# Redesigning an antibody Fv against an acyl carrier protein

The target is the acyl carrier protein from a Clostridiales bacterium, possibly one domain of it.

Target sequence: MDISSKVITALAQRRGSDPSEITPETSFADLALDSLDVAEMVMDLEDAFNVTIDISKVKGTVGDLIKVIEEAKQ

Starting antibody, heavy and light variable domains, each numbered sequentially from its first residue: VH: EVHLVESGGGLVQPGRSLRLSCAASGFTFSNYGMHWVRQAPGKGLEWVSDIIYNGRYAGYADSVKGRFTVSRDNAKNSLYLQMNSLRGEDTAIYYCAKRRRLSYPEDPSDDEVWGQGTTVTVSS VL: DIQMTQSPILLSASVGDRVTITCRASQSISRNLNWYQQRTNGSPRLLIYAASNLQSGVPSRFSGSGSGTDFTLTINSLQPDDEADYYCQQESPEYPSTFGAGTRLEIK

Backbone model:
């Protein structure tokens, strides 16, 4: 399963929203996520992927987060 | 019922320290982020600090950064605010709040809830 | 930092009225805006999050709208218990959270 699909599914489950509404272009602000919400989501994803994520590199979109995770798994 | 009780306020001299506590009950404390908001006498609300559910990340307002430290003890269902190098402008009622958690469908147990506040007065 | 400007500072209205309170952000905050109510001697109470979503238990006469920089809280059919101070708050992920200075709503 690719990282993009796992991230989008996890985000949808954490928000209780439909995964089809989330794309890499989706901003966290458009999902009503603040900086604390983003930090909590990053913690959940670190556990799920067994990686360390540099939250300072996560910009404002789901795609930014996916890229950070992809780089961390290399 | 969700219940938050702040304590530890009082009268202190400038430059001194004070530790606020917030005791939580009626919900699974370790599932929720928390925040501190203060209100100076006759003034509006000012965000002070927040902390994620597991305590690993915290944010601070510029006015308190370097002087205040938020922490939590999930085993004791407690939130803390360590306030060092206190100034007159830190005089306020300090509220703790359980942050809302986003949910779908919406779940009332994830709603934001506030305590009654504890008063800190910093005066010579 | 993002400055939040509320207007009016003071609003006087009668039971049954429709009132609006506005909030303007100095930069776009998308929909990351909350509305709070604080009655005299009370703690703040979240009414609306993400510009337009009511928290449970909040009466449907409260509604919020807006996106970007301009936001509105509307109270339809004003009730005596609506007498309070109202605050907007931005929670944009890239900036520290800030509140507006508040609007005092008085019931005639």
């Amino acid at each position: 399963m690719d990282i993009s699909s796992k991230v989008i599914t996890a985000l949808a489950q954490r928000r209780g929203s439909d995964p089809s509404e989330i794309t890499p272009e989706t901003s966290f602000a458009d999902l009503a996520l603040d900086s604390l919400d983003v930090a909590e989501m990053v913690m959940d994803l670190e556990d799920a992927f067994n990686v360390t994520i540099d939250i300072s590199k996560v910009k404002g979109t789901v795609g930014d987060l996916i890229k950070v995770i992809e780089e961390a798994k290399q | 019922e969700v219940h938050l009780v702040e304590s530890g306020g009082g009268l202190v001299q400038p430059g001194r320290s004070l530790r606020l506590s917030c005791a939580a009950s009626g919900f699974t404390f370790s599932n929720y982020g928390m925040h501190w908001v203060r209100q100076a006498p006759g003034k509006g609300l000012e965000w002070v600090s927040d902390i994620i559910y597991n305590g690993r990340y915290a944010g601070y307002a510029d006015s308190v950064k370097g002087r205040f430290t938020v922490s939590r003890d999930n085993a004791k269902n407690s939130l803390y605010l360590q306030m060092n190098s206190l100034r007159g402008e830190d005089t306020a009622i300090y509220y703790c709040a359980k942050r809302r958690r986003l949910s779908y469908p919406e779940d009332p147990s994830d709603d934001e809830v506030w305590g009654q506040g504890t008063t800190v007065t910093v005066s010579s | 930092d993002i400055q939040m400007t509320q207007s009016p500072i003071l609003l006087s209205a009668s039971v049954g009225d429709r009132v609006t309170i506005t909030c303007r952000a100095s930069q776009s905050i998308s929909r990351n805006l909350n509305w709070y109510q604080q009655r005299t001697n009370g703690s703040p109470r979240l009414l609306i999050y993400a510009a337009s979503n009511l928290q449970s238990g909040v009466p449907s006469r409260f509604s919020g709208s807006g996106s970007g920089t301009d936001f509105t809280l509307t109270i339809n059919s004003l009730q005596p218990d609506d007498e309070a101070d109202y605050y907007c708050q931005q929670e944009s992920p890239e900036y520290p959270s800030t509140f507006g200075a508040g609007t005092r709503l008085e019931i005639k």

Every structure, gain, loss and null result below is a computational estimate, not a measurement.

## Light E94→F

The first swap replaced E94, in the third light-chain loop (CDR-L3), with phenylalanine. It scored above the starting antibody and became the parent sequence. The starting antibody had no reliably modelled position on the target, so E94 had no contacts to compare. With F94 a definite pose appeared, in which that residue's backbone hydrogen-bonded to target S35. The target surface here is rich in aspartate and glutamate, so removing a negative charge from the binder probably helped.

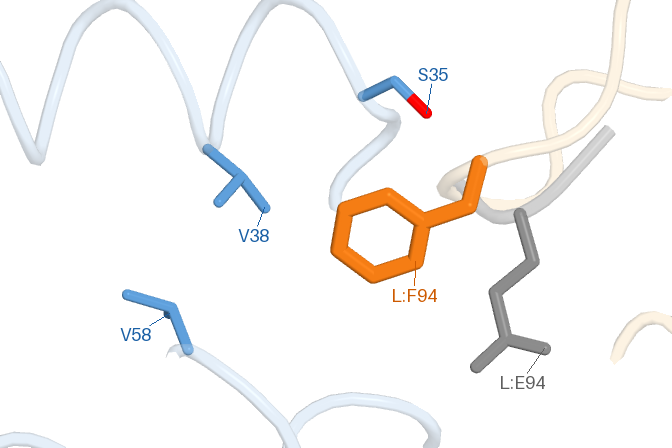
Close-up of light E94→F with target S35, V38 and V58; the old side chain is gray, the new one orange and the target's residues blue, with the old binder laid onto the new pose. Each close-up shows one of several predicted models, with close polar atoms joined by dashes; the description keeps to bonds found in a majority of the models.

## Heavy L102→Y with light P93→S

This round paired L102→Y in the third heavy-chain loop (CDR-H3) with P93→S in CDR-L3. The pair scored far below the parent sequence, which was kept. In the parent, L102 lay against target R14 and R15, while P93 rested on target D34. Neither contact could be traced afterwards, because the model no longer settled on a dependable pose. Both swaps changed a nonpolar side chain to one with a hydroxyl, but they were made together, so the damage can't be assigned to either.

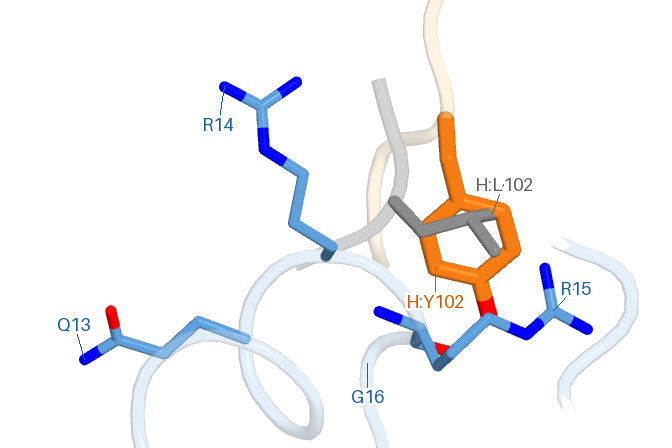
Close-up of heavy L102→Y with target Q13, R14, R15 and G16.

## Heavy D50→V

D50, in the second heavy-chain loop (CDR-H2), was changed to valine. The swap was predicted to impair binding, and the parent sequence stayed in place. D50 had been in contact with target L36; with V50, the modelled complex lost its reliable arrangement. Simple polarity doesn't explain this, since valine should be a more natural neighbor for leucine than aspartate is. The contacts leave the result open.

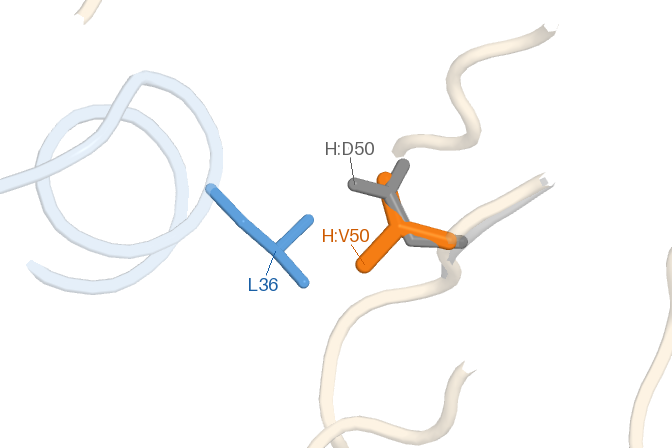
Close-up of heavy D50→V with target L36, the variant laid onto the earlier design's pose.

## Heavy Y53→D

Next, Y53 in CDR-H2 became aspartate. The modelled interaction got weaker, so the swap was dropped. In the parent sequence, Y53 did several jobs at once: its backbone hydrogen-bonded to target E40, its side chain lay against the same residue, and it also hydrogen-bonded to target D44. None of this survived in a trustworthy pose. Aspartate is much smaller than tyrosine and puts a negative charge beside two acidic target residues, a likely reason for the loss.

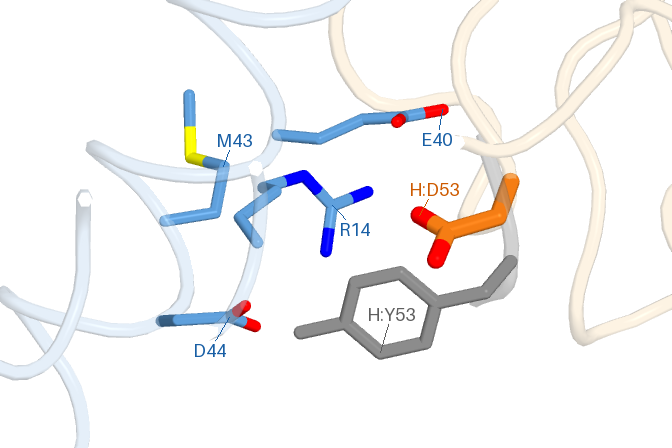
Close-up of heavy Y53→D with target R14, E40, M43 and D44.

## Heavy L102→K

L102 in CDR-H3 was then tried as lysine, this time alone. It scored level with the parent sequence and was not carried forward. The leucine's contact with target R14 and R15 gave way to a hydrogen bond from the lysine side chain to the backbone of target A32. Elsewhere, heavy Y53 and N54 reached target M43 and heavy Y57 hydrogen-bonded to target E46, while heavy Y104 lost target G16 and light F94 lost its backbone bond to S35. The new polar contact may roughly have paid for the lost packing.

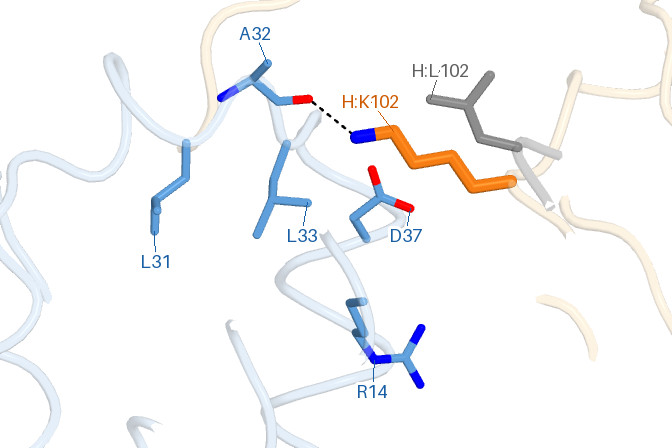
Close-up of heavy L102→K with target R14, L31, A32, L33 and D37, the old binder laid onto the new pose.

## Heavy R99→K

In the same loop, R99 was exchanged for lysine. Predicted binding was essentially unchanged, and the parent sequence stood. Both side chains formed a salt bridge with target D34 and lay against target L36. Heavy Y53 and N54 again gained contact with M43, and Y57 with E46, without a visible benefit to the score. The likely reason for the tie is that lysine keeps arginine's positive charge and much of its length.

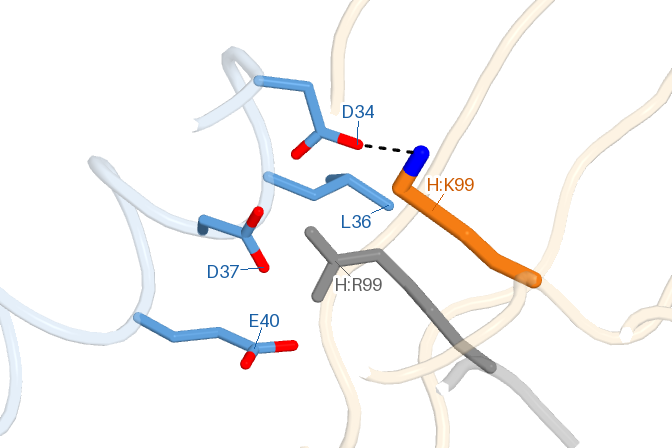
Close-up of heavy R99→K with target D34, L36, D37 and E40.

## Heavy G33→Y with light S30→T

Two first-loop positions changed together: G33→Y in CDR-H1 and S30→T in CDR-L1. The pair was predicted to impair binding severely, and it was rejected. G33 had made only slight contact with target E40, and the S30 side chain had hydrogen-bonded to the backbone of target A29. Afterwards no dependable pose remained. Both swaps add bulk, tyrosine far more than threonine, so crowding is a reasonable suspicion, but this round can't say which one was responsible.

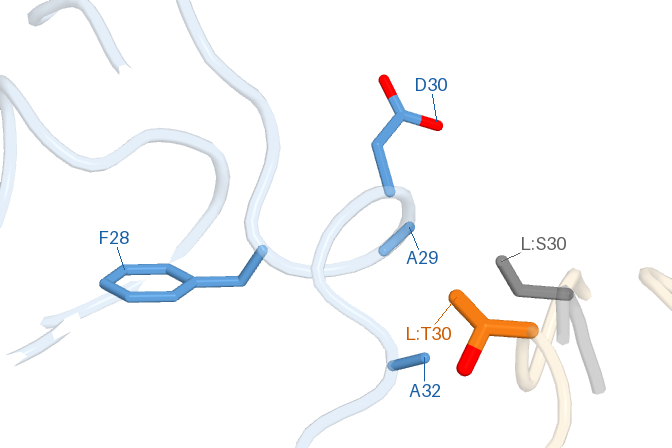
Close-up of light S30→T with target F28, A29, D30 and A32.

## Heavy R99→H

R99 was revisited, now as histidine. This version scored above the parent sequence and replaced it. The salt bridge with target D34 became a hydrogen bond, contact with target L36 continued, and light F94 picked up target G60. On paper the local contacts look no richer than before, so they don't really account for the gain. One possibility is that histidine's shorter, aromatic side chain suits the space beside leucine better than a long, flexible one.

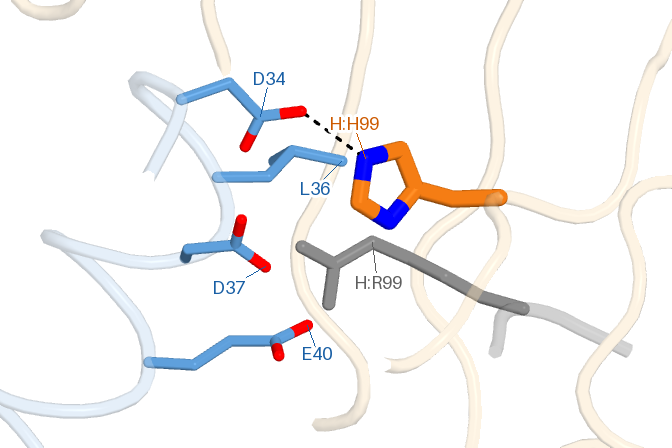
Close-up of heavy R99→H with target D34, L36, D37 and E40.

## Heavy Y53→A

Y53 was cut back to alanine. The modelled interaction became much weaker, and the parent sequence was retained. The backbone hydrogen bond to target E40 persisted, but the side chain's contact with E40 and its hydrogen bond to D44 disappeared. The light chain shifted too: E91 gained a backbone bond to S35 and P93 moved from A29 to V38, while S30 lost D30 and F94 lost its backbone bond to S35. The surviving backbone bond was evidently not enough, which suggests that the tyrosine side chain matters here.

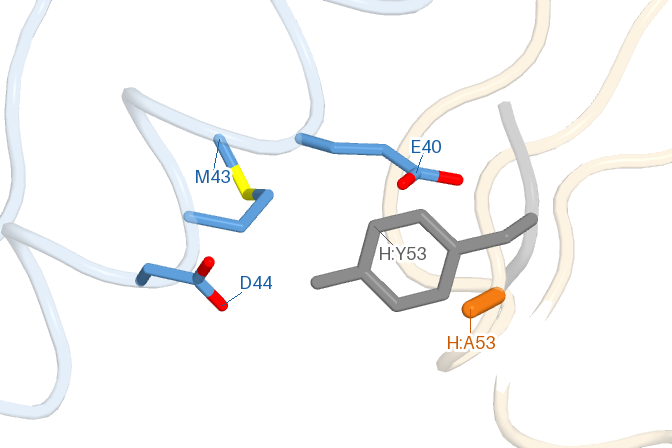
Close-up of heavy Y53→A with target E40, M43 and D44.

## Light S30→I

Isoleucine took the place of S30 in CDR-L1. The score barely moved, so the swap was not adopted. The serine had hydrogen-bonded to the backbone of target A29 and to D30 while also touching A29; isoleucine kept only the contact with A29. Nearby changes went both ways. Light E91 gained a backbone bond to S35, P93 moved from A29 to V38, F94 exchanged F28 for I55, and N32 lost its bond to the backbone of L33. Greasy contact with alanine may have offset the missing hydrogen bonds.

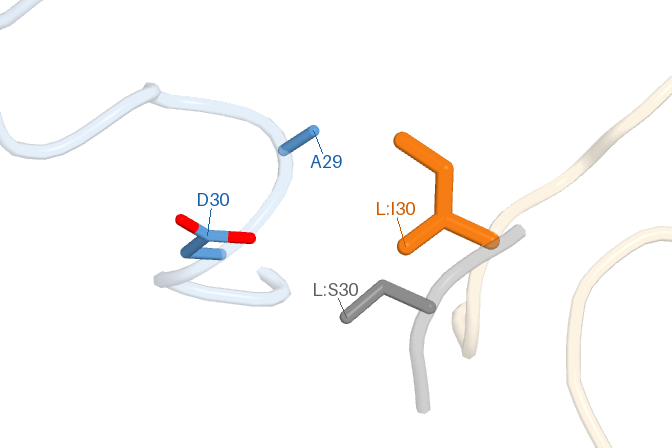
Close-up of light S30→I with target A29 and D30.

## Heavy H99→G

The newly installed H99 was reduced to glycine. That scored below the parent sequence, which remained the reference. The hydrogen bond to target D34 and the contact with L36 both vanished, leaving the position without a lasting partner. Heavy Y53 and N54 gained M43 and light P93 gained V38, but Y53 lost its bond to D44, Y57 lost I55 and Y104 lost G16. Glycine has no side chain to fill the space, which probably explains the decline.

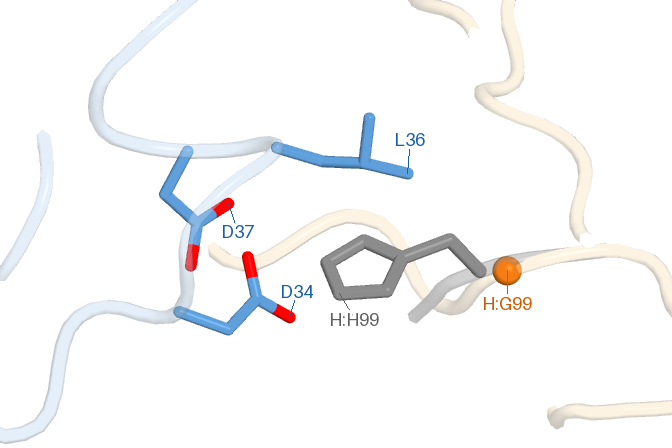
Close-up of heavy H99→G with target D34, L36 and D37.

## Heavy D50→F

Position 50 in CDR-H2 came up again, with phenylalanine replacing aspartate. The swap was predicted to improve binding and joined the parent sequence. Where D50 had touched only target L36, F50 lay against both S35 and L36. Heavy G33 also gained a backbone hydrogen bond to E40 and H99 one to D37, while light N32 lost the backbone of L33. A large aromatic ring probably covers leucine better than a short charged group does.

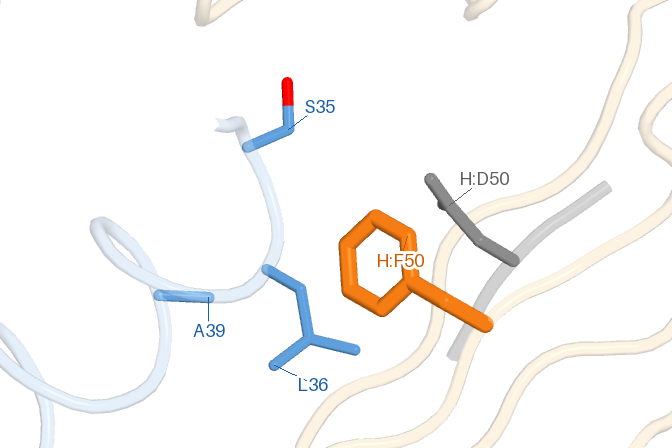
Close-up of heavy D50→F with target S35, L36 and A39.

## Heavy R56→N

R56, also in CDR-H2, was swapped for asparagine. The result was a tie with the parent sequence, and the arginine stayed. This is surprising from the contacts alone: R56 had formed a salt bridge with target D47 and lain against M43, whereas N56 held on to nothing. The model seems to give that salt bridge little weight, perhaps because asparagine is also at ease in water.

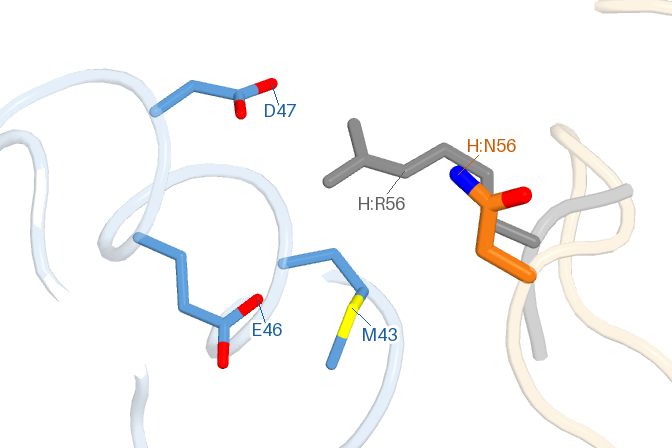
Close-up of heavy R56→N with target M43, E46 and D47.

## Light Y95→S

In CDR-L3, Y95 became serine. Predicted binding held steady, and the parent sequence was left alone. Before and after, the residue made no more than marginal contact with target S35. A side chain that contributes so little can probably be trimmed without much consequence.

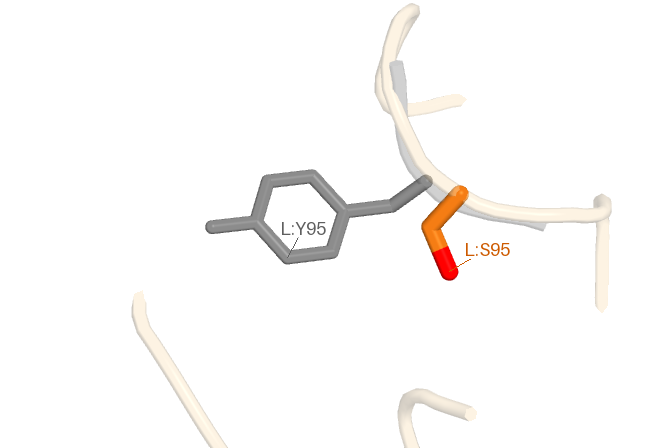
Close-up of light Y95→S; no target residue is close enough to be drawn.

## Heavy D110→S

D110, toward the end of CDR-H3, was replaced by serine. The new version scored above the parent sequence and took its place. Neither residue had a stable target contact, and heavy L102 even lost its contact with R15, so the interface doesn't explain the gain. Having one less negative charge facing an acidic target is a plausible contribution.

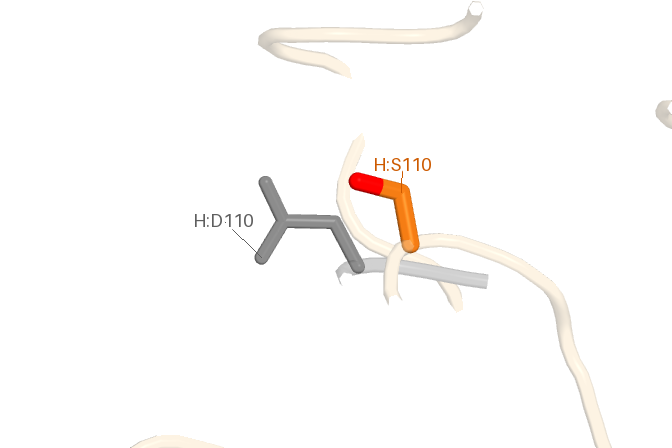
Close-up of heavy D110→S; no target residue is close enough to be drawn.

## Heavy E106→Q with light E91→S

This round combined E106→Q in CDR-H3 with E91→S in CDR-L3. Together they strengthened the modelled interaction, and both were carried forward. E106 had no lasting target contact before or after. E91 had pressed against target D34 despite their matching negative charges; S91 only grazed L33 and D34. Heavy Y53 gained contact with D44, heavy L102 recovered R15, and light S30 bonded to the backbone of A29. Each swap removes a negative charge, which may have eased repulsion, but their shares can't be separated.

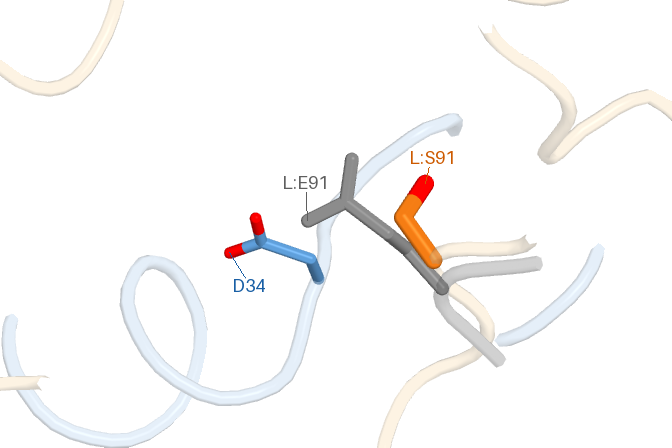
Close-up of light E91→S with target D34.

## The final design

The last parent sequence was the best of the run, scoring far above the starting antibody and with a confidently modelled interface. It carries light E94→F and E91→S, and heavy R99→H, D50→F, D110→S and E106→Q.

Final antibody, heavy and light variable domains: VH: EVHLVESGGGLVQPGRSLRLSCAASGFTFSNYGMHWVRQAPGKGLEWVSFIIYNGRYAGYADSVKGRFTVSRDNAKNSLYLQMNSLRGEDTAIYYCAKHRRLSYPQDPSSDEVWGQGTTVTVSS VL: DIQMTQSPILLSASVGDRVTITCRASQSISRNLNWYQQRTNGSPRLLIYAASNLQSGVPSRFSGSGSGTDFTLTINSLQPDDEADYYCQQSSPFYPSTFGAGTRLEIK

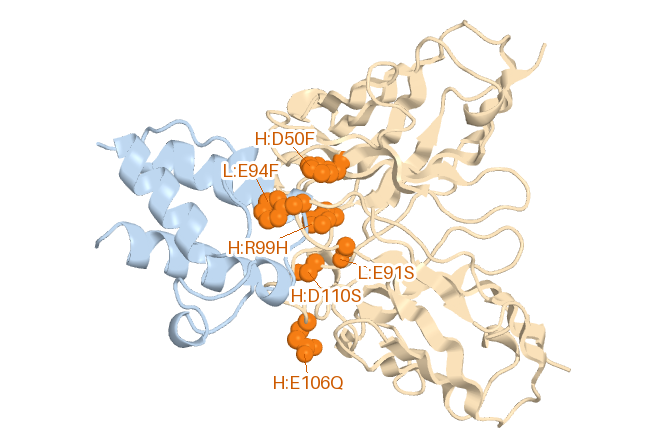
The whole final complex, target pale blue and binder pale orange, with the side chains that differ from the start shown as orange spheres.

## What this target wants from a binder

The predictions favor an antibody that sets aromatic side chains around the target's S35–D44 stretch and carries few acids of its own. Heavy position 53 is the clearest case: tyrosine serves E40 and D44, and both aspartate and alanine cost predicted binding. At heavy 50, phenylalanine against S35 and L36 is favored over aspartate. Valine failed there in an earlier parent, so being hydrophobic is not sufficient by itself.

Heavy 99 needs a side chain that reaches both L36 and an acidic neighbor. Histidine was preferred, arginine and lysine were equivalent, and glycine was worse. At light 94, phenylalanine is favored over glutamate; in the final model it sits among F28, V38, V58 and K59.

Other positions look forgiving. Light 30 accepted isoleucine, heavy 56 asparagine, light 95 serine and heavy 102 lysine, all with little predicted change. Tyrosine at heavy 102 and threonine at light 30 were tried only within failed pairs, so their own effects remain unknown.

The main thing to avoid is negative charge on the binder. Replacing acids at light 94, heavy 50 and heavy 110 with F, F and S raised the score, as did the joint change at heavy 106 and light 91. Valine at heavy 50 is the reminder that the replacement matters too.